Designing a minibinder against a type VI secretion system domain-containing protein

The chemical problem at this site was a helical surface that mixed greasy leucines and methionines with glutamines and charged residues. A binder had to cover the hydrocarbon without stranding the polar groups. The target was a type VI secretion system domain-containing protein from Enterobacteriaceae, possibly just one domain of it. Every complex here was modelled, so the structures and binding outcomes were predictions rather than measurements.

Target sequence: PRAAAVQTDEELQAARACFDENGLETALRYLENLPEGDPRNQFHRQFFGAQLLEEAGMVQLAQQQYRMLFKTGLHLMLPEWEPSLLKALEQKLTAEQ

Starting binder, 88 residues: DDEEERKEKVKKMKERIAEEVKKVVKKLAPSGNPDKLDEVMIKVLEKIVKSLEEEFEDEDDEVVIANIFWKVILLIVILIKIIKKRKK

Computed backbone of the complex, before any changes:
Amino acid sequence: PRAAAVQTDEELQAARACFDENGLETALRYLENLPEGDPRNQFHRQFFGAQLLEEAGMVQLAQQQYRMLFKTGLHLMLPEWEPSLLKALEQKLTAEQ
Amino acid sequence: DDEEERKEKVKKMKERIAEEVKKVVKKLAPSGNPDKLDEVMIKVLEKIVKSLEEEFEDEDDEVVIANIFWKVILLIVILIKIIKKRKK
């Protein structure tokens, strides 16, 4: 049940390294060049990408991505498979207020 | 069949969106006004979301919309970086 989560964590650690070493674009390209994952894996990549956008100062773009992820998460039954991520999204969207 | 039609629809939508974003960037690049660049790109993104929601009205399409949206964000990041480099 958590094998996909382990693969996702390794991917996100590599993306973080790309971000720290070569910046936002390199990290996002890394995530997009990964083999296609299932919808939950793609959700994690996109959420992490939004965090990188925010860290790089592209706050408005990050907010638009968080809004899209919230909608997508409802269709993926996010409260059931990853409630902590749903809480994180709610916090990101509320902070803008 | 229906799956191939949906894939072709998604492909055509991606191409259409990429062209619209490129047109906006080309309009903004000569002015070189970085203060308005983020604001304009957010408005373009909002229009793209509205178009995606109108084109993909089925609830089953929400994941497809999200994936297209994410790719548009990547394109915007790349284009903003190119525009800022040209100002030097």

All edits were to the binder, whose second and third helices faced the target. Each mutant was compared with the parent sequence, meaning the best design so far.

The first mutant combined p.Ala66Val, p.Ile78Ala and p.Lys81Tyr. Ala66 had touched target Met68 and Thr72, Ile78 target Glu25 and Arg29, and Lys81 had formed a salt bridge with that glutamate. The predicted effect was negative. Val66 kept its neighbors, but Ala78 hardly reached the target and Tyr81 lost the charge pairing, plausibly loosening this end of helix 3.

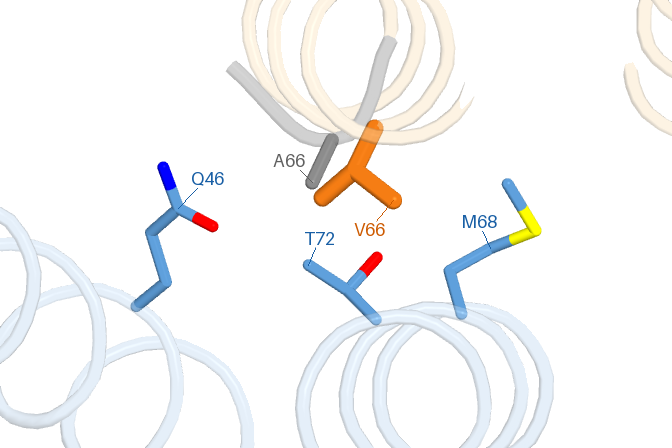
The p.Ala66Val edit near target Gln46, Met68 and Thr72, with the old side chain gray, the new one orange and target residues blue. Dashes in these pictures mark polar contacts in a single prediction; only those that persist from model to model count as bonds in the text.

Next came p.Ile65Arg and p.Ile78Arg, replacing isoleucines that lay against target Met68 and target Glu25 and Arg29, respectively. The predicted effect was neutral. Arg65 found no stable partner. Arg78 paired with target Glu25 but sat near the positive Arg29, so attraction and repulsion may have cancelled.

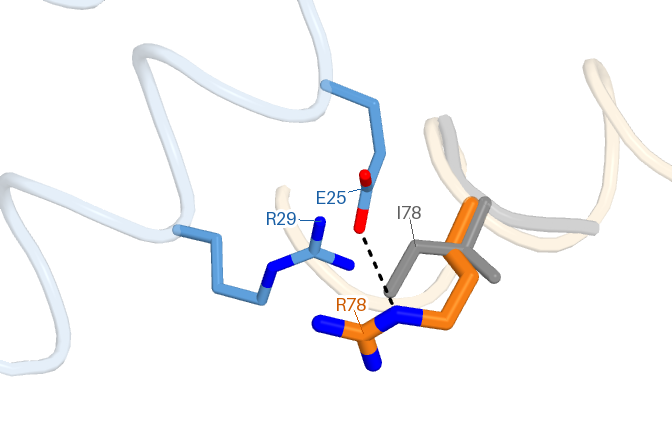
The p.Ile78Arg edit beside target Glu25 and Arg29.

The edits p.Ile42Tyr, p.Ile73Lys and p.Ile78Trp replaced contacts with target Gln60 and Leu61, Gln65, and Glu25 and Arg29, in that order. Here the predicted effect was strongly negative. The complex could not be modelled reliably, leaving crowding by the rings or burial of the lysine as guesses.

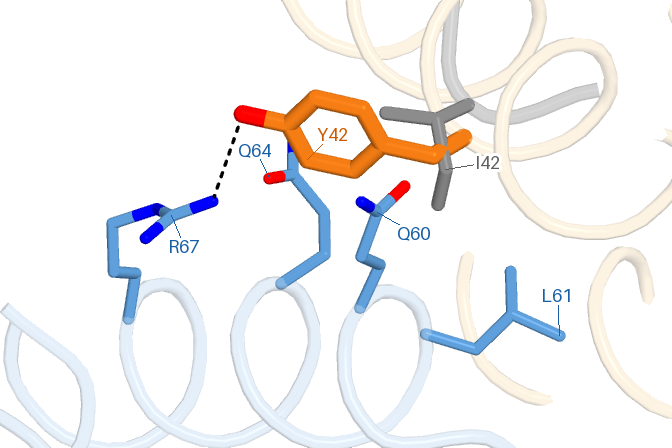
The p.Ile42Tyr edit with target Gln60, Leu61, Gln64 and Arg67.

Another mutant paired p.Glu59Met with p.Glu62Asp. Glu59 had grazed target His75, while Glu62 had touched that histidine and formed a salt bridge with target Lys71. The prediction was negative. The binder's placement was again uncertain, so contacts offered no explanation.

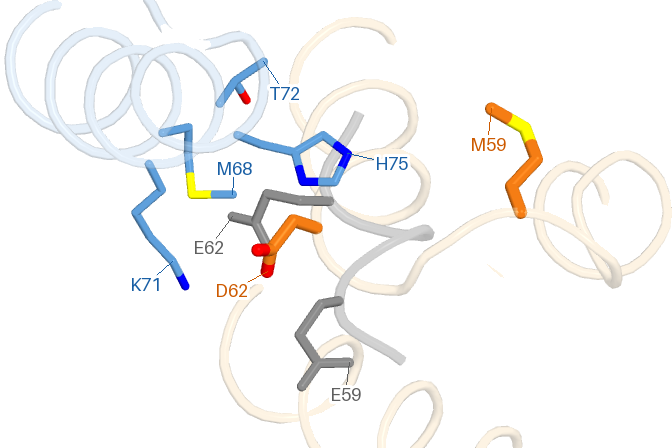
The p.Glu62Asp and p.Glu59Met edits near target Met68, Lys71, Thr72 and His75.

With p.Glu46Asp and p.Val63Ile, the old residues had only brushed target Gln64 and rested on target Leu76, respectively. The predicted effect was negligible. Asp46 remained marginal, and Ile63 added target Pro39, while binder Ile76 lost target Leu61. These conservative swaps apparently just traded peripheral contacts.

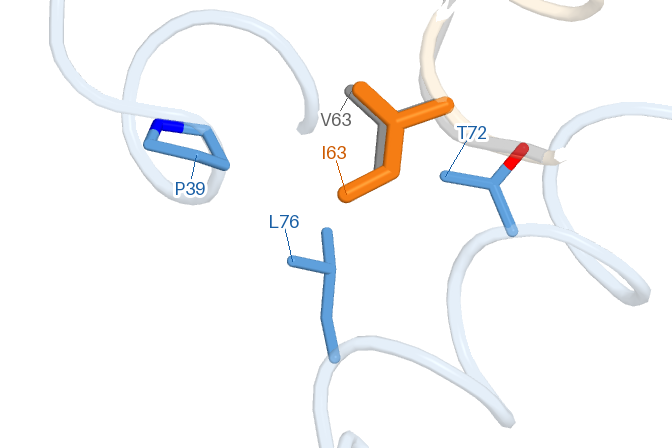
The p.Val63Ile edit near target Pro39, Thr72 and Leu76.

Then p.Glu59Pro, p.Ala66Gly and p.Trp70Phe were tried together. Glu59 had skimmed target His75, Ala66 had met target Met68 and Thr72, and Trp70 had covered target Leu28, Gln46, Gly49 and Gln65. The predicted effect was positive, and all three entered the parent sequence. Phe70 gave up target Gln65 but added Leu31 and Glu32, while Gly66 made only faint contact. A backbone hydrogen bond joined Pro59 to target His75, and binder Asn67 gained one to target Gln42. Smaller side chains may have let helix 3 settle better, though no edit was isolated.

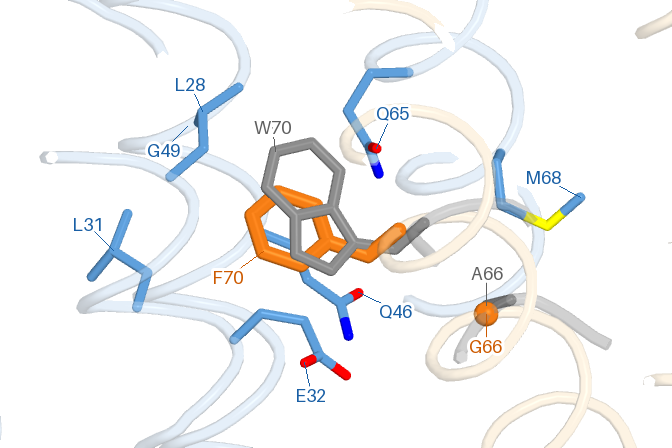
The p.Trp70Phe and p.Ala66Gly edits among target Leu28, Leu31, Glu32, Gln46, Gly49 and Met68.

The pair p.Phe69Ile and p.Leu74Val altered a ring lying on target Gln64, Gln65 and Met68 and a leucine touching target Leu28, Arg29 and Glu32. The prediction stayed about level. Ile69 kept only the methionine and Val74 lost the arginine, but binder Ile73 and Ile78 picked up target Gln65 and Arg29, perhaps compensating.

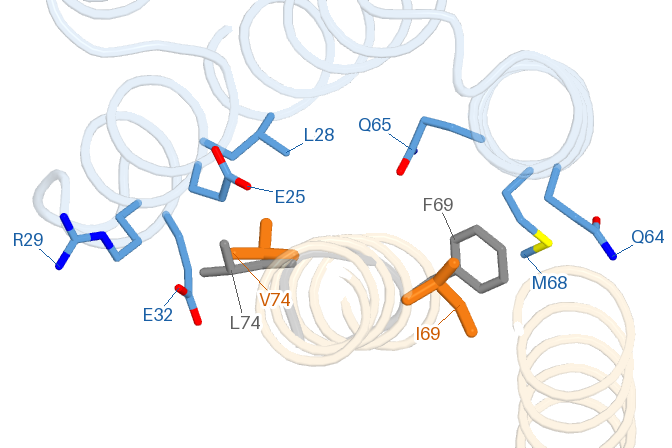
The p.Leu74Val and p.Phe69Ile edits near target Leu28, Arg29, Glu32, Gln64, Gln65 and Met68.

In the mutant carrying p.Ile42Ala and p.Lys71Trp, the isoleucine had contacted target Gln60 and Gln64, and the lysine had formed a salt bridge with target Glu32. The predicted effect was positive, so both were kept. Trp71 lay against target Glu32, and Ala42 retained Gln60. Binder Asp38 now reached target Met58 and hydrogen-bonded to the Gln60 backbone, although Pro59 lost its bond. The small alanine probably let helix 2 approach more closely.

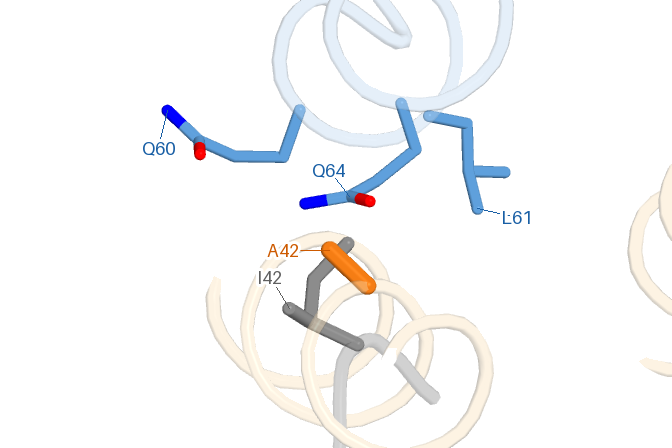
The p.Ile42Ala edit beside target Gln60, Leu61 and Gln64.

Next, p.Phe70Val and p.Lys81Phe replaced the ring spanning target Leu28, Leu31, Glu32, Gln46 and Gly49 and the lysine paired with target Glu25. This gave a negative predicted effect. Val70 reached only target Gln46, and Phe81 touched Glu25 without a complementary charge. An underfilled hydrophobic patch and a lost salt bridge could each have contributed.

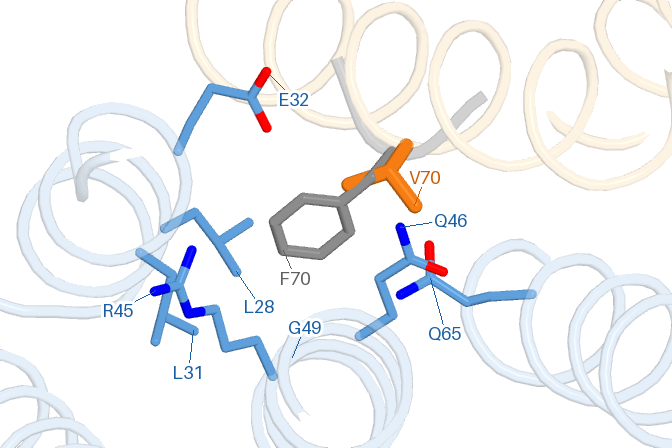
The p.Phe70Val edit among target Leu28, Leu31, Glu32, Gln46 and Gly49.

The edits p.Glu62Ile and p.Phe69Tyr changed residues then resting on target Thr72 and His75, and on target Gln64, Gln65 and Met68. No clear effect was predicted. Ile62 contacted target Met68, Lys71 and His75, and Tyr69 hydrogen-bonded to Gln64, while binder Val49 lost Met68. New hydrogen bonds may have gained little because they displaced bonds to water.

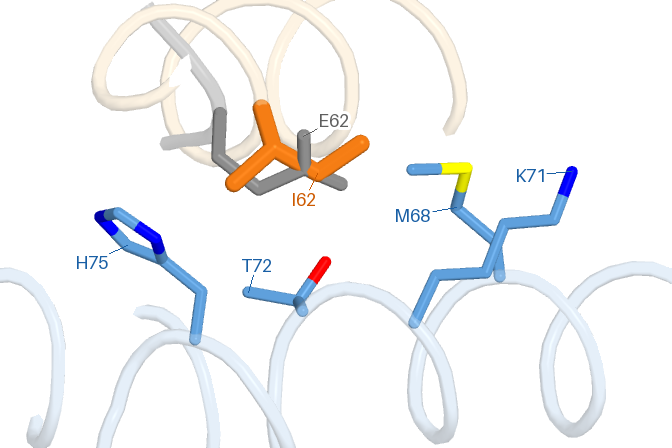
The p.Glu62Ile edit near target Met68, Lys71, Thr72 and His75.

A related mutant joined p.Glu62Met to p.Leu74Val. Glu62 had touched target Thr72 and His75, and Leu74 target Leu28, Arg29 and Glu32. The predicted effect came out positive, and both passed into the parent sequence. Met62 stretched across target Lys71, Thr72 and His75. Val74 released target Arg29 to binder Ile78, and binder Leu45 gained target Leu61. Flexible methionine may have fitted better than branched isoleucine, but neither it nor the valine was tested alone.

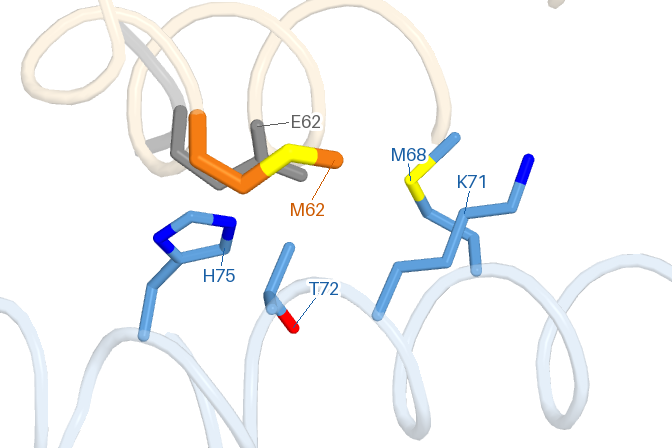
The p.Glu62Met edit near target Met68, Lys71, Thr72 and His75.

Then p.Asp60Gly accompanied the reversion p.Trp71Lys. Asp60 had no lasting target contact, and Trp71 had leaned on target Glu32. The predicted effect was negative. Lys71 restored the salt bridge and Gly60 stayed clear of the target, but binder Leu45 and Phe70 lost target Leu61 and Gly49. The broad ring may have been worth more than the charge pair, or glycine may have loosened the helix.

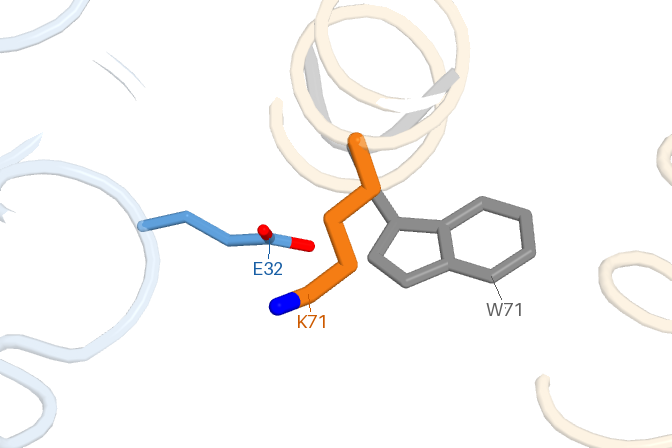
The p.Trp71Lys edit beside target Glu32.

Another mutant combined p.Leu45Glu, p.Glu46Asp and p.Ile76Leu. Leu45 had covered target Leu61 and Gln64. Glu46 by now had a hydrogen bond to target Gln64 and a salt bridge to Arg67, while Ile76 merely grazed target Leu61. A large negative effect was predicted. Glu45 paired with target Arg67 and Lys71, Asp46 disengaged, and Leu76 stayed marginal. Binder Asp38 lost its backbone bonds to target Val59 and Gln60, suggesting that replacing a hydrophobic contact with a charge had displaced helix 2.

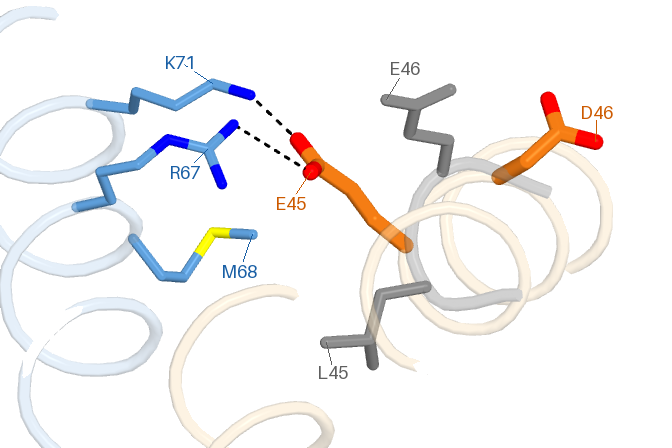
The p.Leu45Glu and p.Glu46Asp edits near target Arg67, Met68 and Lys71, with the old binder laid onto the new pose.

The pair p.Glu46Ala and p.Ile76Phe removed the same links to target Gln64 and Arg67 and the faint contact with target Leu61. The predicted effect was negative. Ala46 scarcely reached target Gln64, and Phe76 found no steady partner. Glutamate's reach seemed to matter now that it had partners, unlike when aspartate was first tolerated there.

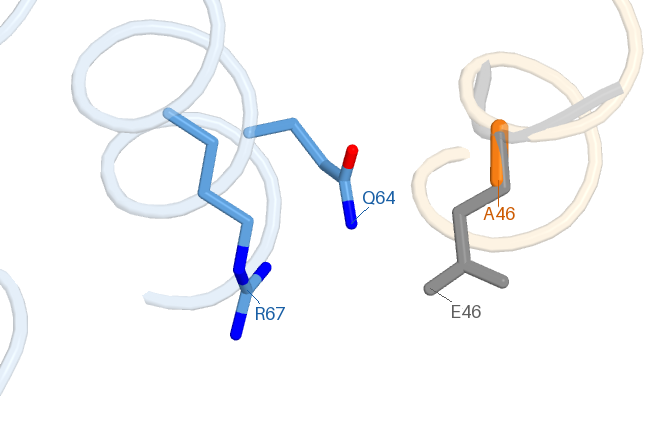
The p.Glu46Ala edit near target Gln64 and Arg67.

With p.Glu20Ile and p.Ile73Thr, the glutamate had been away from the interface on helix 1, and the isoleucine had touched target Leu53 and Gln65. The predicted effect was neutral. Ile20 remained uninvolved, while Thr73 kept target Leu53 and hydrogen-bonded to Gln65, apparently an even exchange.

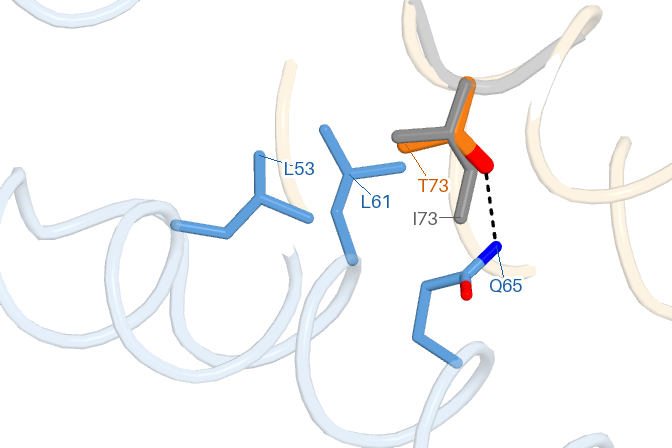
The p.Ile73Thr edit near target Leu53, Leu61 and Gln65.

The edits p.Gly66Ser, p.Ile73Leu and p.Ile78Lys followed. Gly66 had lain loosely near target Gln46, Met68 and Thr72, Ile73 against target Leu53 and Gln65, and Ile78 against target Glu25 and Arg29. The prediction hardly moved. Ser66 hydrogen-bonded to target Gln46 and Leu73 added Leu61, but Lys78 lost Arg29 and binder Leu45 lost Leu61. Gains and losses seemingly balanced.

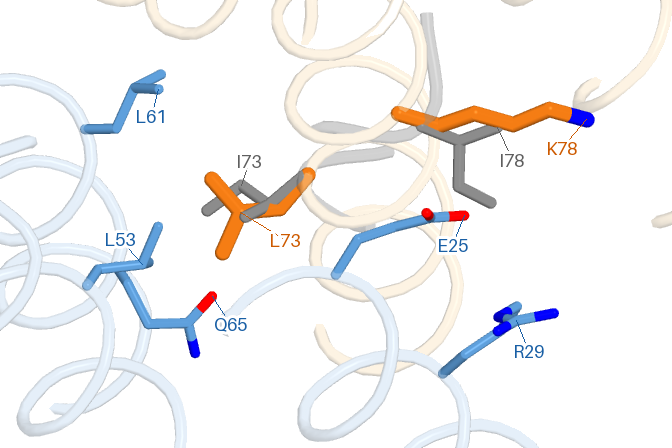
The p.Ile73Leu and p.Ile78Lys edits near target Glu25, Arg29, Leu53, Leu61 and Gln65.

The best design therefore carried p.Ile42Ala, p.Glu59Pro, p.Glu62Met, p.Ala66Gly, p.Trp70Phe, p.Lys71Trp and p.Leu74Val. It was predicted to be far better than the start, with a confidently modelled interface.

Final binder: DDEEERKEKVKKMKERIAEEVKKVVKKLAPSGNPDKLDEVMAKVLEKIVKSLEEEFEDPDDMVVIGNIFFWVIVLIVILIKIIKKRKK

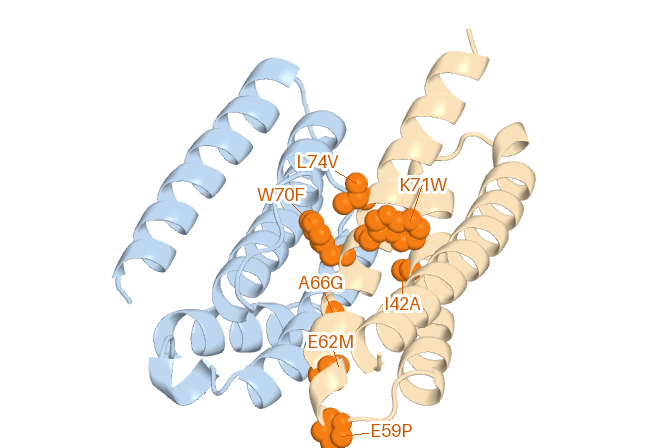
The whole final complex, with the target pale blue, the binder pale orange and side chains differing from the start as orange spheres.

On binder helix 3, the predictions favored Phe70 over target Leu28, Leu31 and Gly49, with Val74 and Val77 also covering Leu28. They favored Trp71 against target Glu32, Met62 along target Lys71 to His75, and a small residue at binder position 66. Polar links came from Asn67 to target Gln42 and Gln46, and from Lys81 to target Glu25. On helix 2, they favored a small Ala42, hydrophobic Leu45 on target Leu61, long acidic Glu46 reaching target Gln64 and Arg67, and Asp38 against the backbone of target Val59 to Leu61.

Binder positions 69, 73 and 78 tolerated several substitutions. Since edits always came in groups, the warnings remained tentative: the predictions argued against bulk at binder position 42, charge at 45, a short side chain at 70 or at an engaged 46, and an aromatic replacement for Lys81. New salt bridges did not by themselves bring a predicted gain.